Student: The target is a phage virion morphogenesis protein from Bacteroidota, or possibly one domain of it, and the binder is a 65-residue minibinder. These are the sequences.
Target: METFIVKGEVFSRMRKALGDNFSRKMTSEFGAVAVNFSKERFVKKNWKNQVLEPWKPRKRPDRGSLMVRTGRLKRSVRKMGSGVDYVIIGSDVPYARVHNEGGKSNKSVYVRAHTRKKTVPKSVNLRTRKPSRKRVDIGQNIKVKSHTRKMNLNLPRRQFLGPSRALEIRLQRHLKLTIERTITKKL
Starting binder: MLEEISKRFGDFRIPDPEMILLRFLYEYPGEILSLVKDPKIRRAFKEIVEEVKKNPRYAFERFKL

Modelled complex:
């Protein structure tokens, strides 16, 4: 069959019809569209493929952990590399992959010497001798020496990068508008 | 070392424009053809649409990457 020869000619005809700069221009513009699409995931707190996939809400969104500092991660999304016919987007923030894919994160943090409030159970059951879950501040402080604390995290997937039908549709719309402008200019 | 740095980055290759156009012409040829007023360009796109319809693999095989 002549399909193998036609495959090579199909791409050649496309480039000839659209001009040599079209692929370069579209590759660059596709990168910008994809970066904006990824940043939108942070604003809307969802992934969008065939359907919307909401991110699991954070219990304490501004606690300073890697997972709640979405502003840094969102701003880090950029073009990582490109050529005439390709563009790669991503992030160079260390926790980007875990945010995007989910998973277990195990790390040690240094805790400076500090003082914390001493608390005691509000009550003790006289029969069972079990302390209440509720605790009260007794007006005293405990000095805590500096130490290292291990933190084990099991993180939900909060996707912002990857293949997406919604992104493809957005790229198709951008392509359509650019073809319209390009052909108008040639007239 | 550079590979270890690359493995830490979240990264995603965007579908290339020619494959997006080819798939667009396969799925919705009228959307593109209605924009093309130049007869030489329109004929070229019509020929591409005909060839992709004969062998749809042109539009879809590269998306496995």
């Amino acid at each position: 069959m002549e399909t193998f020869i036609v495959k090579g000619e199909v791409f050649s005809r496309m480039r000839k019809a659209l001009g040599d700069n079209f692929s370069r221009k579209m590759t660059s513009e596709f990168g910008a569209v994809a970066v904006n699409f990824s940043k939108e995931r942070f604003v809307k707190k969802n992934w969008k493929n065939q359907v919307l996939e909401p991110w699991k809400p954070r219990k304490r969104p501004d606690r300073g952990s890697l997972m709640v500092r979405t502003g840094r991660l969102k701003r880090s999304v950029r073009k990582m590399g490109s050529g005439v016919d390709y563009v790669i987007i991503g992030s160079d923030v260390p926790y980007a992959r875990v945010h995007n894919e989910g998973g277990k994160s195990n790390k040690s943090v240094y805790v400076r010497a500090h003082t914390r409030k001493k608390t005691v159970p509000k009550s003790v059951n006289l029969r069972t001798r079990k302390p209440s879950r509720k605790r009260v501040d007794i007006g005293q402080n405990i000095k805590v020496k500096s130490h290292t604390r291990k933190m084990n995290l099991n993180l939900p997937r909060r996707q912002f990068l990857g293949p997406s039908r919604a992104l493809e549709i957005r790229l198709q719309r951008h392509l359509k508008l650019t073809i319209e402008r390009t052909i108008t200019k040639k007239l | 070392m550079l590979e270890e740095i690359s493995k830490r980055f979240g990264d995603f290759r965007i579908p290339d424009p020619e494959m997006i156009l080819l798939r667009f012409l396969y799925e919705y040829p009228g959307e593109i053809l209605s924009l093309v007023k130049d007869p030489k360009i329109r004929r070229a796109f019509k020929e591409i649409v005909e060839e992709v319809k004969k062998n749809p693999r042109y539009a879809f095989e590269r998306f496995k990457l």
What does the target's site look like?

Tutor: It is mostly greasy, with charge around it. Target helices supply V10, F11, M14, L18, M26, F30, L171, L175 and I179. Beside them runs a strand, Y86 to G90, and a loop, L161 to P163. Basic residues such as K7, R15, R165 and K176 are interspersed, with the acidic E168 among them. All the structures and binding effects we discuss are computed by a model; none is measured.

Student: The first variant combines F12I, on the binder's first strand, with Y58R, on its last helix. How does it do?

Tutor: It is strongly disfavored by the calculation, so the starting design remains the current lead. F12 packs on the target's I89, L161, G162, P163 and L167. I12 keeps the backbone H-bond with I89 but packs only on L161 and G162, probably because isoleucine is smaller. Y58 packs on the target's V6, K7 and V10, while R58 is left with a loose contact to K7. The two losses can't be separated.

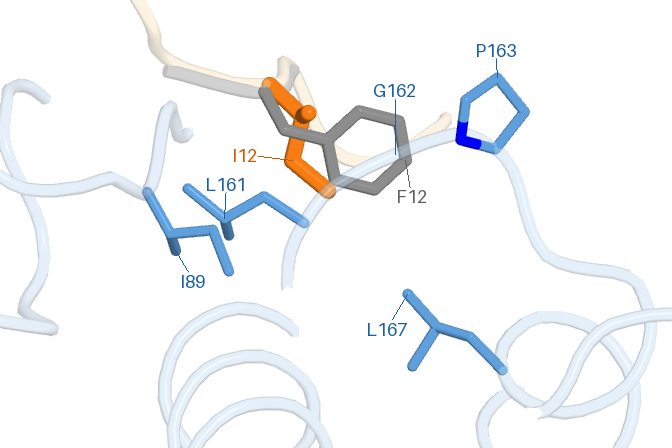
Close-up of F12I, with the old side chain in gray, the new one in orange and the target's I89, L161, G162, P163 and L167 in blue. Each close-up shows one of several predicted models, with close polar atoms joined by dashes; only those that persist from model to model count as bonds in the text.

Student: Next come L2P, in the N-terminal loop, and D11F, on the first strand beside F12.

Tutor: Together they are predicted to strengthen binding, and this variant becomes the current lead. D11 sits loosely near the target's I88, I89, G90 and L161, whereas F11 packs on I88. An aromatic side chain plausibly suits this greasy strand better than an acid. Position 2 has no steady target contact before or after, so the contacts point to D11F without proving it.

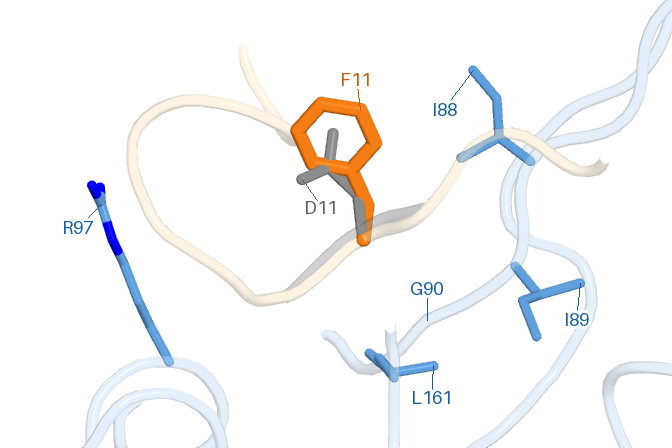
Close-up of D11F near the target's I88, I89, G90, R97 and L161.

Student: On that lead, what do E47R, on the fourth helix, and Y58F do?

Tutor: The pair is predicted to be tolerated, with essentially no change, and the lead stays. E47 forms a salt bridge with the target's R13; R47 instead places like charge close to it. F58 still packs on K7 and V10 and adds V6, as might be expected when only a hydroxyl is removed. The salt bridge looks dispensable here, unless one substitution masks the other.

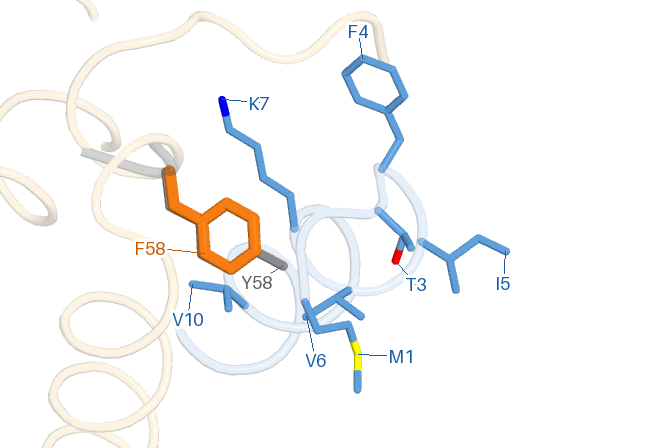
Close-up of Y58F with the target's M1, T3, F4, I5, V6, K7 and V10.

Student: And P17A, at the start of the second helix, with L65Q at the C-terminus?

Tutor: The calculation sees no real difference, and the lead is kept. P17 packs on the target's M26, T27 and F30. A17 is smaller but still reaches M26 and F30, which may be enough. Residue 65 has no steady target contact either way.

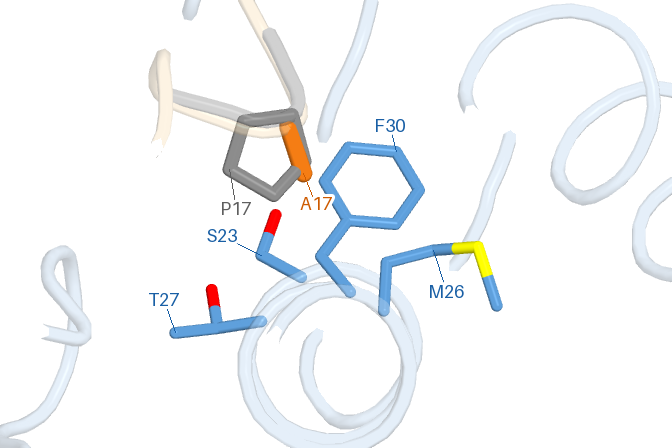
Close-up of P17A beside the target's S23, M26, T27 and F30.

Student: Now F12D, together with I20M on the second helix.

Tutor: A large predicted loss, so the lead stands. D12 keeps the backbone H-bond with I89, and its side chain gains an H-bond to the backbone of G162, but packing on P163 goes. M20 keeps F30 and L171 while losing E168 and Q172. Two salt bridges elsewhere, R23 with E168 and E27 with R165, also disappear. A charged side chain probably fits poorly among hydrophobic neighbors, though I20M may share the blame.

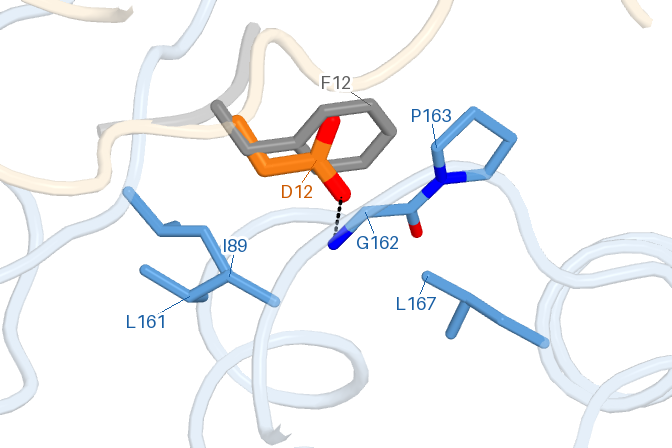
Close-up of F12D with the target's I89, L161, G162, P163 and L167.

Student: What about a triple: F9M on the first helix, E18I on the second and F45Q on the fourth?

Tutor: That variant is predicted to weaken binding and isn't carried forward. F9 packs on the target's D92, V93 and P94; M9 only grazes R97. E18 packs on F11 and M14, pairs with R15 and H-bonds to S23, but I18 keeps little beyond a brush with S23, since isoleucine can't replace a charge. Q45 loses the packing F45 has on L18. The pose also shifts, so no single substitution can be blamed.

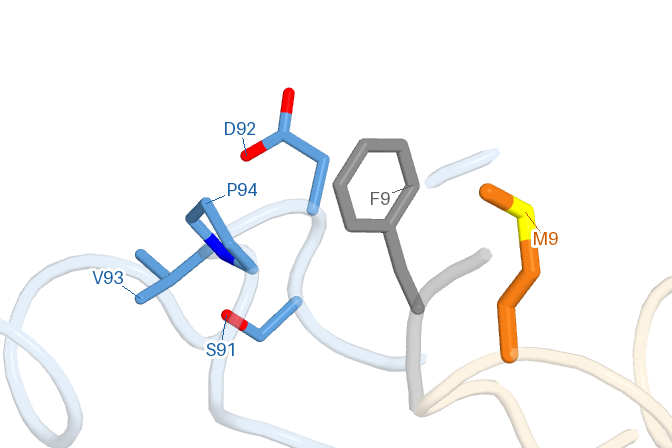
Close-up of F9M and the target's S91, D92, V93 and P94.

Student: P17A comes back, this time with Y58L.

Tutor: Again tolerated, according to the prediction, and again the lead is unchanged. A17 keeps M26 and F30. L58 gives up V10 but packs on V6 and K7, and its backbone H-bonds to K7. Leucine is also hydrophobic, which may be why it can stand in for tyrosine.

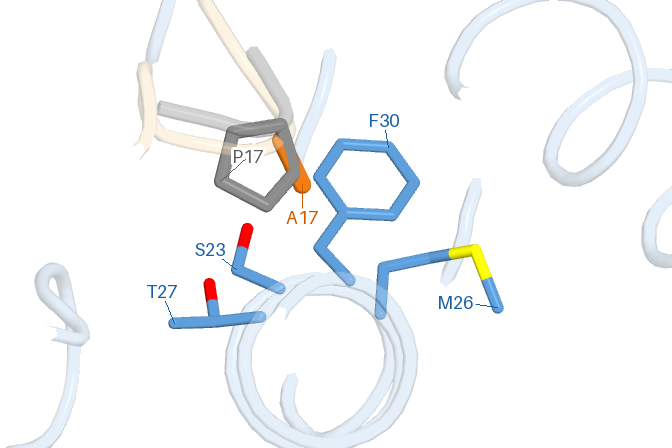
Close-up of P17A, here combined with Y58L, with the target's S23, M26, T27 and F30.

Student: How about K7A on the first helix, plus I32Y on the third?

Tutor: This one comes out about level with the lead, which stays in place. The binder's K7 has only a loose contact with the target's R97, and A7 is no different, so there is little to lose. I32 packs on K176 and Y32 has no steady contact. The salt bridge from E47 to the target's R13 is lost too, yet the prediction hardly moves.

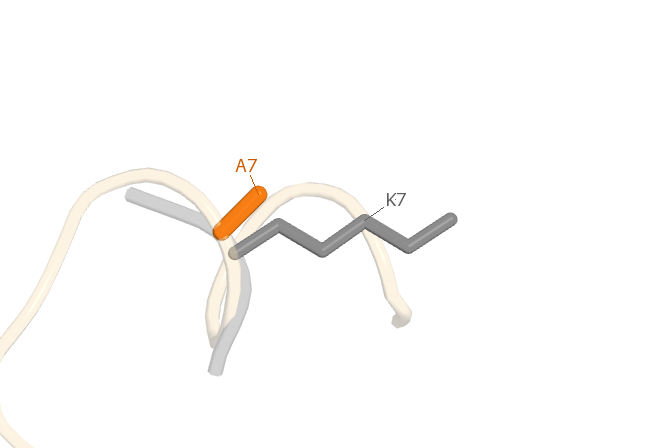
Close-up of K7A, where no target residue is close enough to be drawn.

Student: Then Y58Q, paired with L65M.

Tutor: Disfavored by the calculation; the lead holds. Q58 leaves K7 and V10 and instead packs on and H-bonds to T3. One polar contact may not repay the lost hydrophobic packing. M65, like L65, has no steady target contact, so Y58Q is the likelier cause, but it isn't isolated.

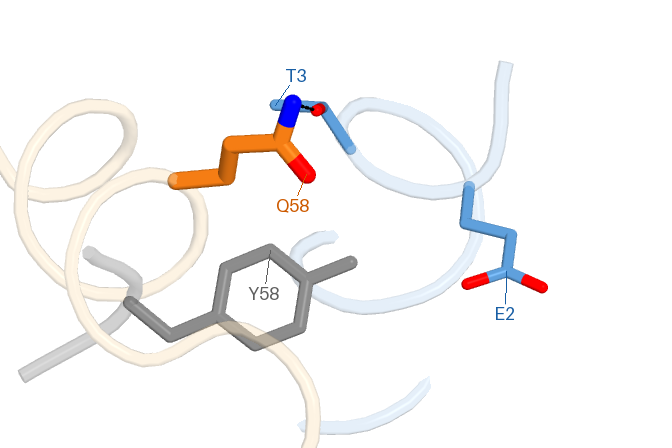
Close-up of Y58Q, with the old binder laid onto the new pose, near the target's E2 and T3.

Student: F9 changes again, now as F9W, along with I48L on the fourth helix.

Tutor: Predicted to be neutral overall, so nothing is carried forward. W9 stays on D92 but loses V93 and P94. L48 keeps M14 and trades the target's R13 for V10. Both new residues are still large and hydrophobic, which may explain the tolerance.

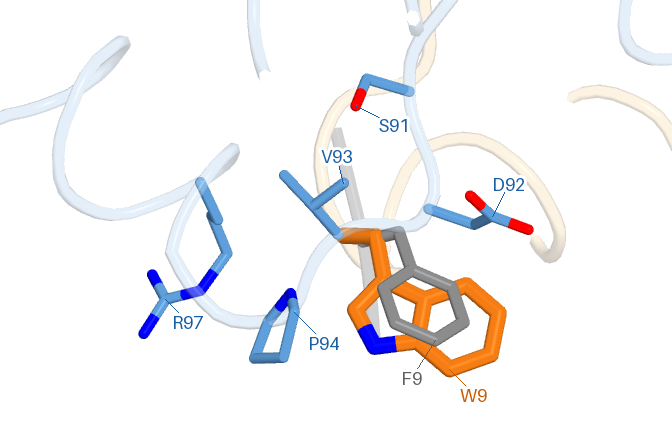
Close-up of F9W with the target's S91, D92, V93, P94 and R97.

Student: What happens with M1E, F11L and E27D together?

Tutor: A predicted loss, and the lead remains. The contacts explain it only partly. L11 holds I88 and even adds M80. D27, which has a shorter side chain, keeps the salt bridge with R165 but not the H-bond to Q172. Salt bridges from R23 to E168 and from E47 to the target's R13 vanish as well. Position 1 touches nothing steadily.

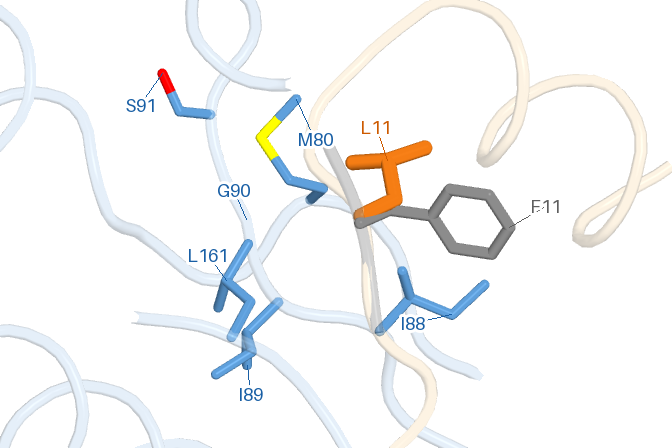
Close-up of F11L and the target's M80, I88, I89, G90, S91 and L161.

Student: Another triple: I5L on the first helix, R23Q on the second and Y58W on the last.

Tutor: The three together are predicted to be tolerated, leaving the lead where it is. L5 loses the packing I5 has on M80. Q23 replaces a salt bridge to E168 with H-bonds to E168 and Q172. W58 keeps K7 and V10 and adds F11, consistent with a larger aromatic ring.

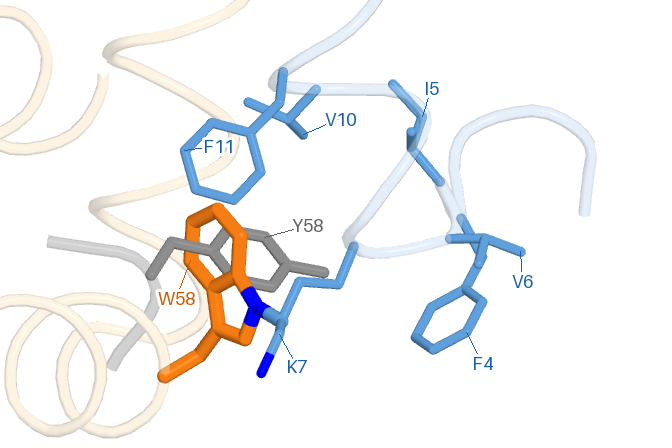
Close-up of Y58W with the target's F4, I5, V6, K7, V10 and F11.

Student: P17 again, as P17Q, with K54L on the fourth helix?

Tutor: This is predicted to be severely damaging, and the lead stays. The contacts don't account for it: Q17 still packs on M26 and F30 and gains an H-bond to T27, while residue 54 has no steady target contact before or after. Packing by I32 on K176 and by F63 on K7 is lost, which seems minor for so big a drop.

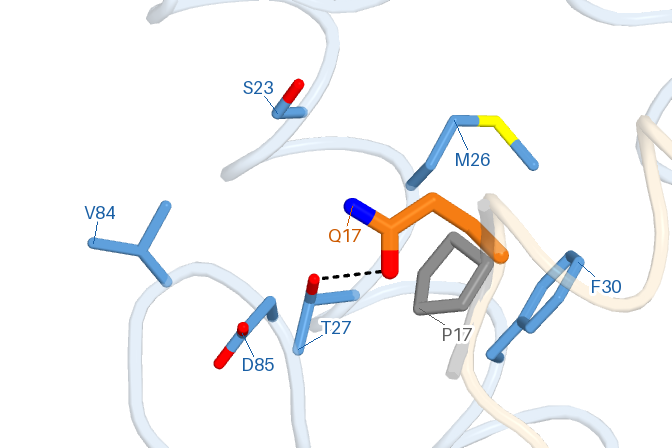
Close-up of P17Q with the target's S23, M26, T27, F30, V84 and D85.

Student: Next, I14E in the loop before the second helix, with L22M on that helix and Y58L.

Tutor: Strongly disfavored, so it is dropped. I14 packs on F30, A34, V87 and I89; E14 keeps the backbone H-bond with V87 but loses F30 and I89. M22 holds all of L22's contacts, and Y58L is tolerated alongside P17A. That makes I14E the main suspect, plausibly because it puts a charge in a greasy pocket.

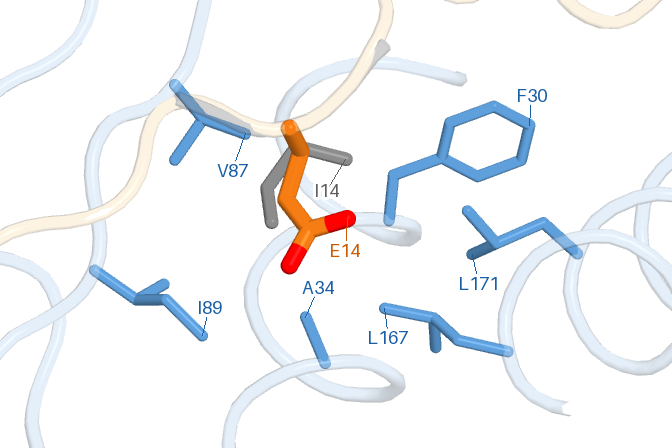
Close-up of I14E among the target's F30, A34, V87, I89, L167 and L171.

Student: And I20Y with K54M?

Tutor: The calculation predicts a heavy loss, and the lead is retained. I20 packs on F30, E168, L171 and Q172. For the variant, the model can't settle on a reliable pose, so Y20's contacts can't be read. Tyrosine may be too bulky here, but that is a guess.

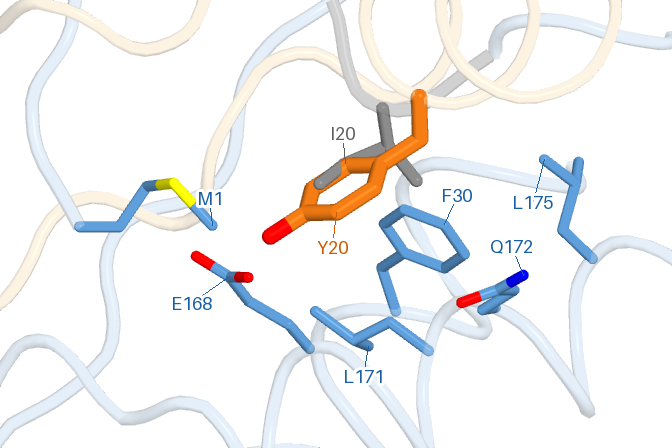
Close-up of I20Y near the target's M1, F30, E168, L171, Q172 and L175.

Student: What of K7H, R13Y on the first strand and L21A on the second helix?

Tutor: Binding is predicted to weaken greatly, and the lead survives. The binder's R13 packs on I88, while Y13 sits only loosely by Y86, V87 and I88. A21 keeps M14 but loses L175, as a smaller side chain might. H7 loses even K7's loose contact. Which substitution matters most is unresolved.

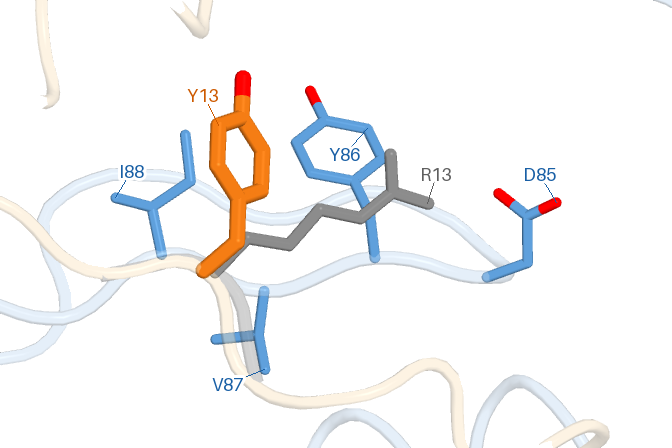
Close-up of R13Y beside the target's D85, Y86, V87 and I88.

Student: L21A appears again, with S6L on the first helix and V49A on the fourth.

Tutor: This combination is predicted to be advantageous, and it becomes the current lead. L6 packs on I88, where S6 has no steady contact; a hydrophobic residue plausibly suits that spot. A21 again keeps M14 and loses L175, and position 49 touches nothing steadily. F12 regains I89 and L25 reaches M14, although F9 loses D92. S6L offers the clearest new contact, but the gain belongs to the set.

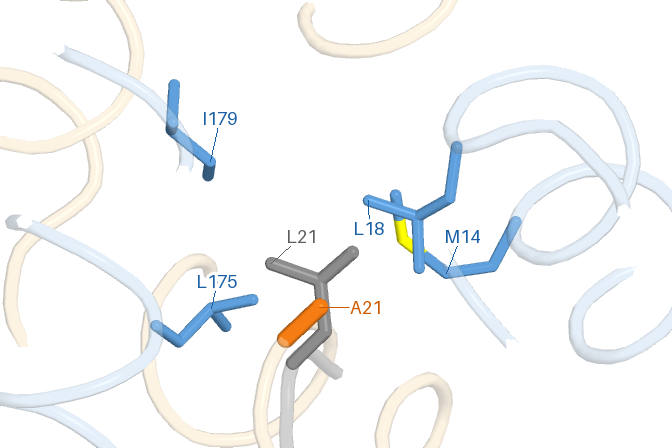
Close-up of L21A and the target's M14, L18, L175 and I179.

Student: On this new lead, try D16S in the loop, M19F on the second helix and L35A on the third.

Tutor: Favored by the calculation, so all three substitutions are carried forward. The contacts don't say why. S16 and F19 each touch the target's F11 more loosely than D16 and M19 do. A35 keeps K176 and E180 and adds I179, despite being smaller. Meanwhile E31 loses its salt bridge with K176, and V36 and K37 lose their packing.

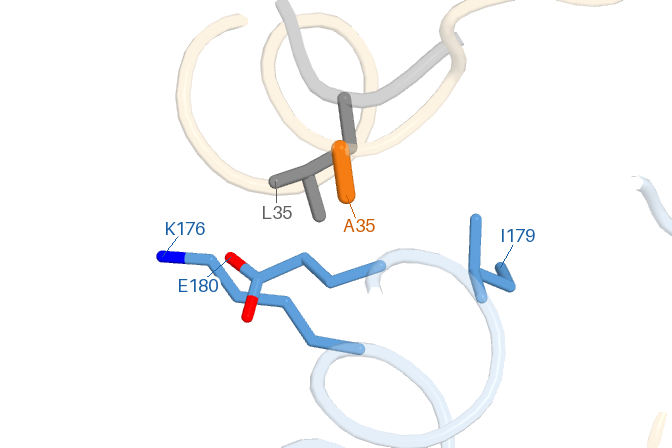
Close-up of L35A with the target's K176, I179 and E180.

Student: So which design is best overall?

Tutor: That lead is, with a large predicted gain over the start. It carries L2P, S6L, D11F, D16S, M19F, L21A, L35A and V49A.
Final binder: MPEEILKRFGFFRIPSPEFIALRFLYEYPGEILSAVKDPKIRRAFKEIAEEVKKNPRYAFERFKL

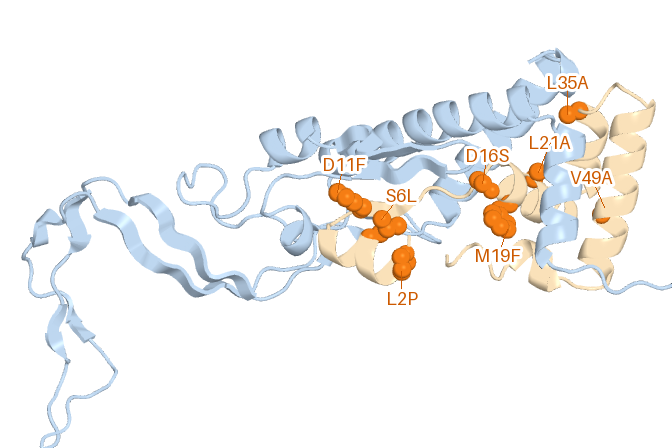
The whole final complex, with the target in pale blue, the binder in pale orange and the side chains that differ from the start as orange spheres.

Student: What does this target want from a binder?

Tutor: The predictions favor a greasy first strand and second helix. At 12, phenylalanine is preferred: isoleucine and aspartate both appear in heavily losing variants, though never alone. Position 11 seems to want a hydrophobic residue, probably phenylalanine, facing I88. Position 14 favors isoleucine over glutamate, and I20 is best left alone, since methionine and tyrosine both accompany large losses.

Position 58 accepts phenylalanine, leucine or tryptophan in neutral variants; arginine and glutamine occur only in losing ones. At 17, alanine is tolerated twice, while glutamine comes with a steep loss. Small residues can work at 21 and 35, although L21A also sits in one losing variant.

For charge, the final model pairs E18 with R15, R23 with E168 and E27 with R165. Keeping these is sensible, but R23Q is tolerated in company, and so is losing E47's salt bridge.

What to avoid, on these predictions, is placing charge in the pockets around F12 and I14. Be wary, too, of assuming that a residue without contacts is free to change: both K54 substitutions fall in badly losing variants, even if their partners may be responsible.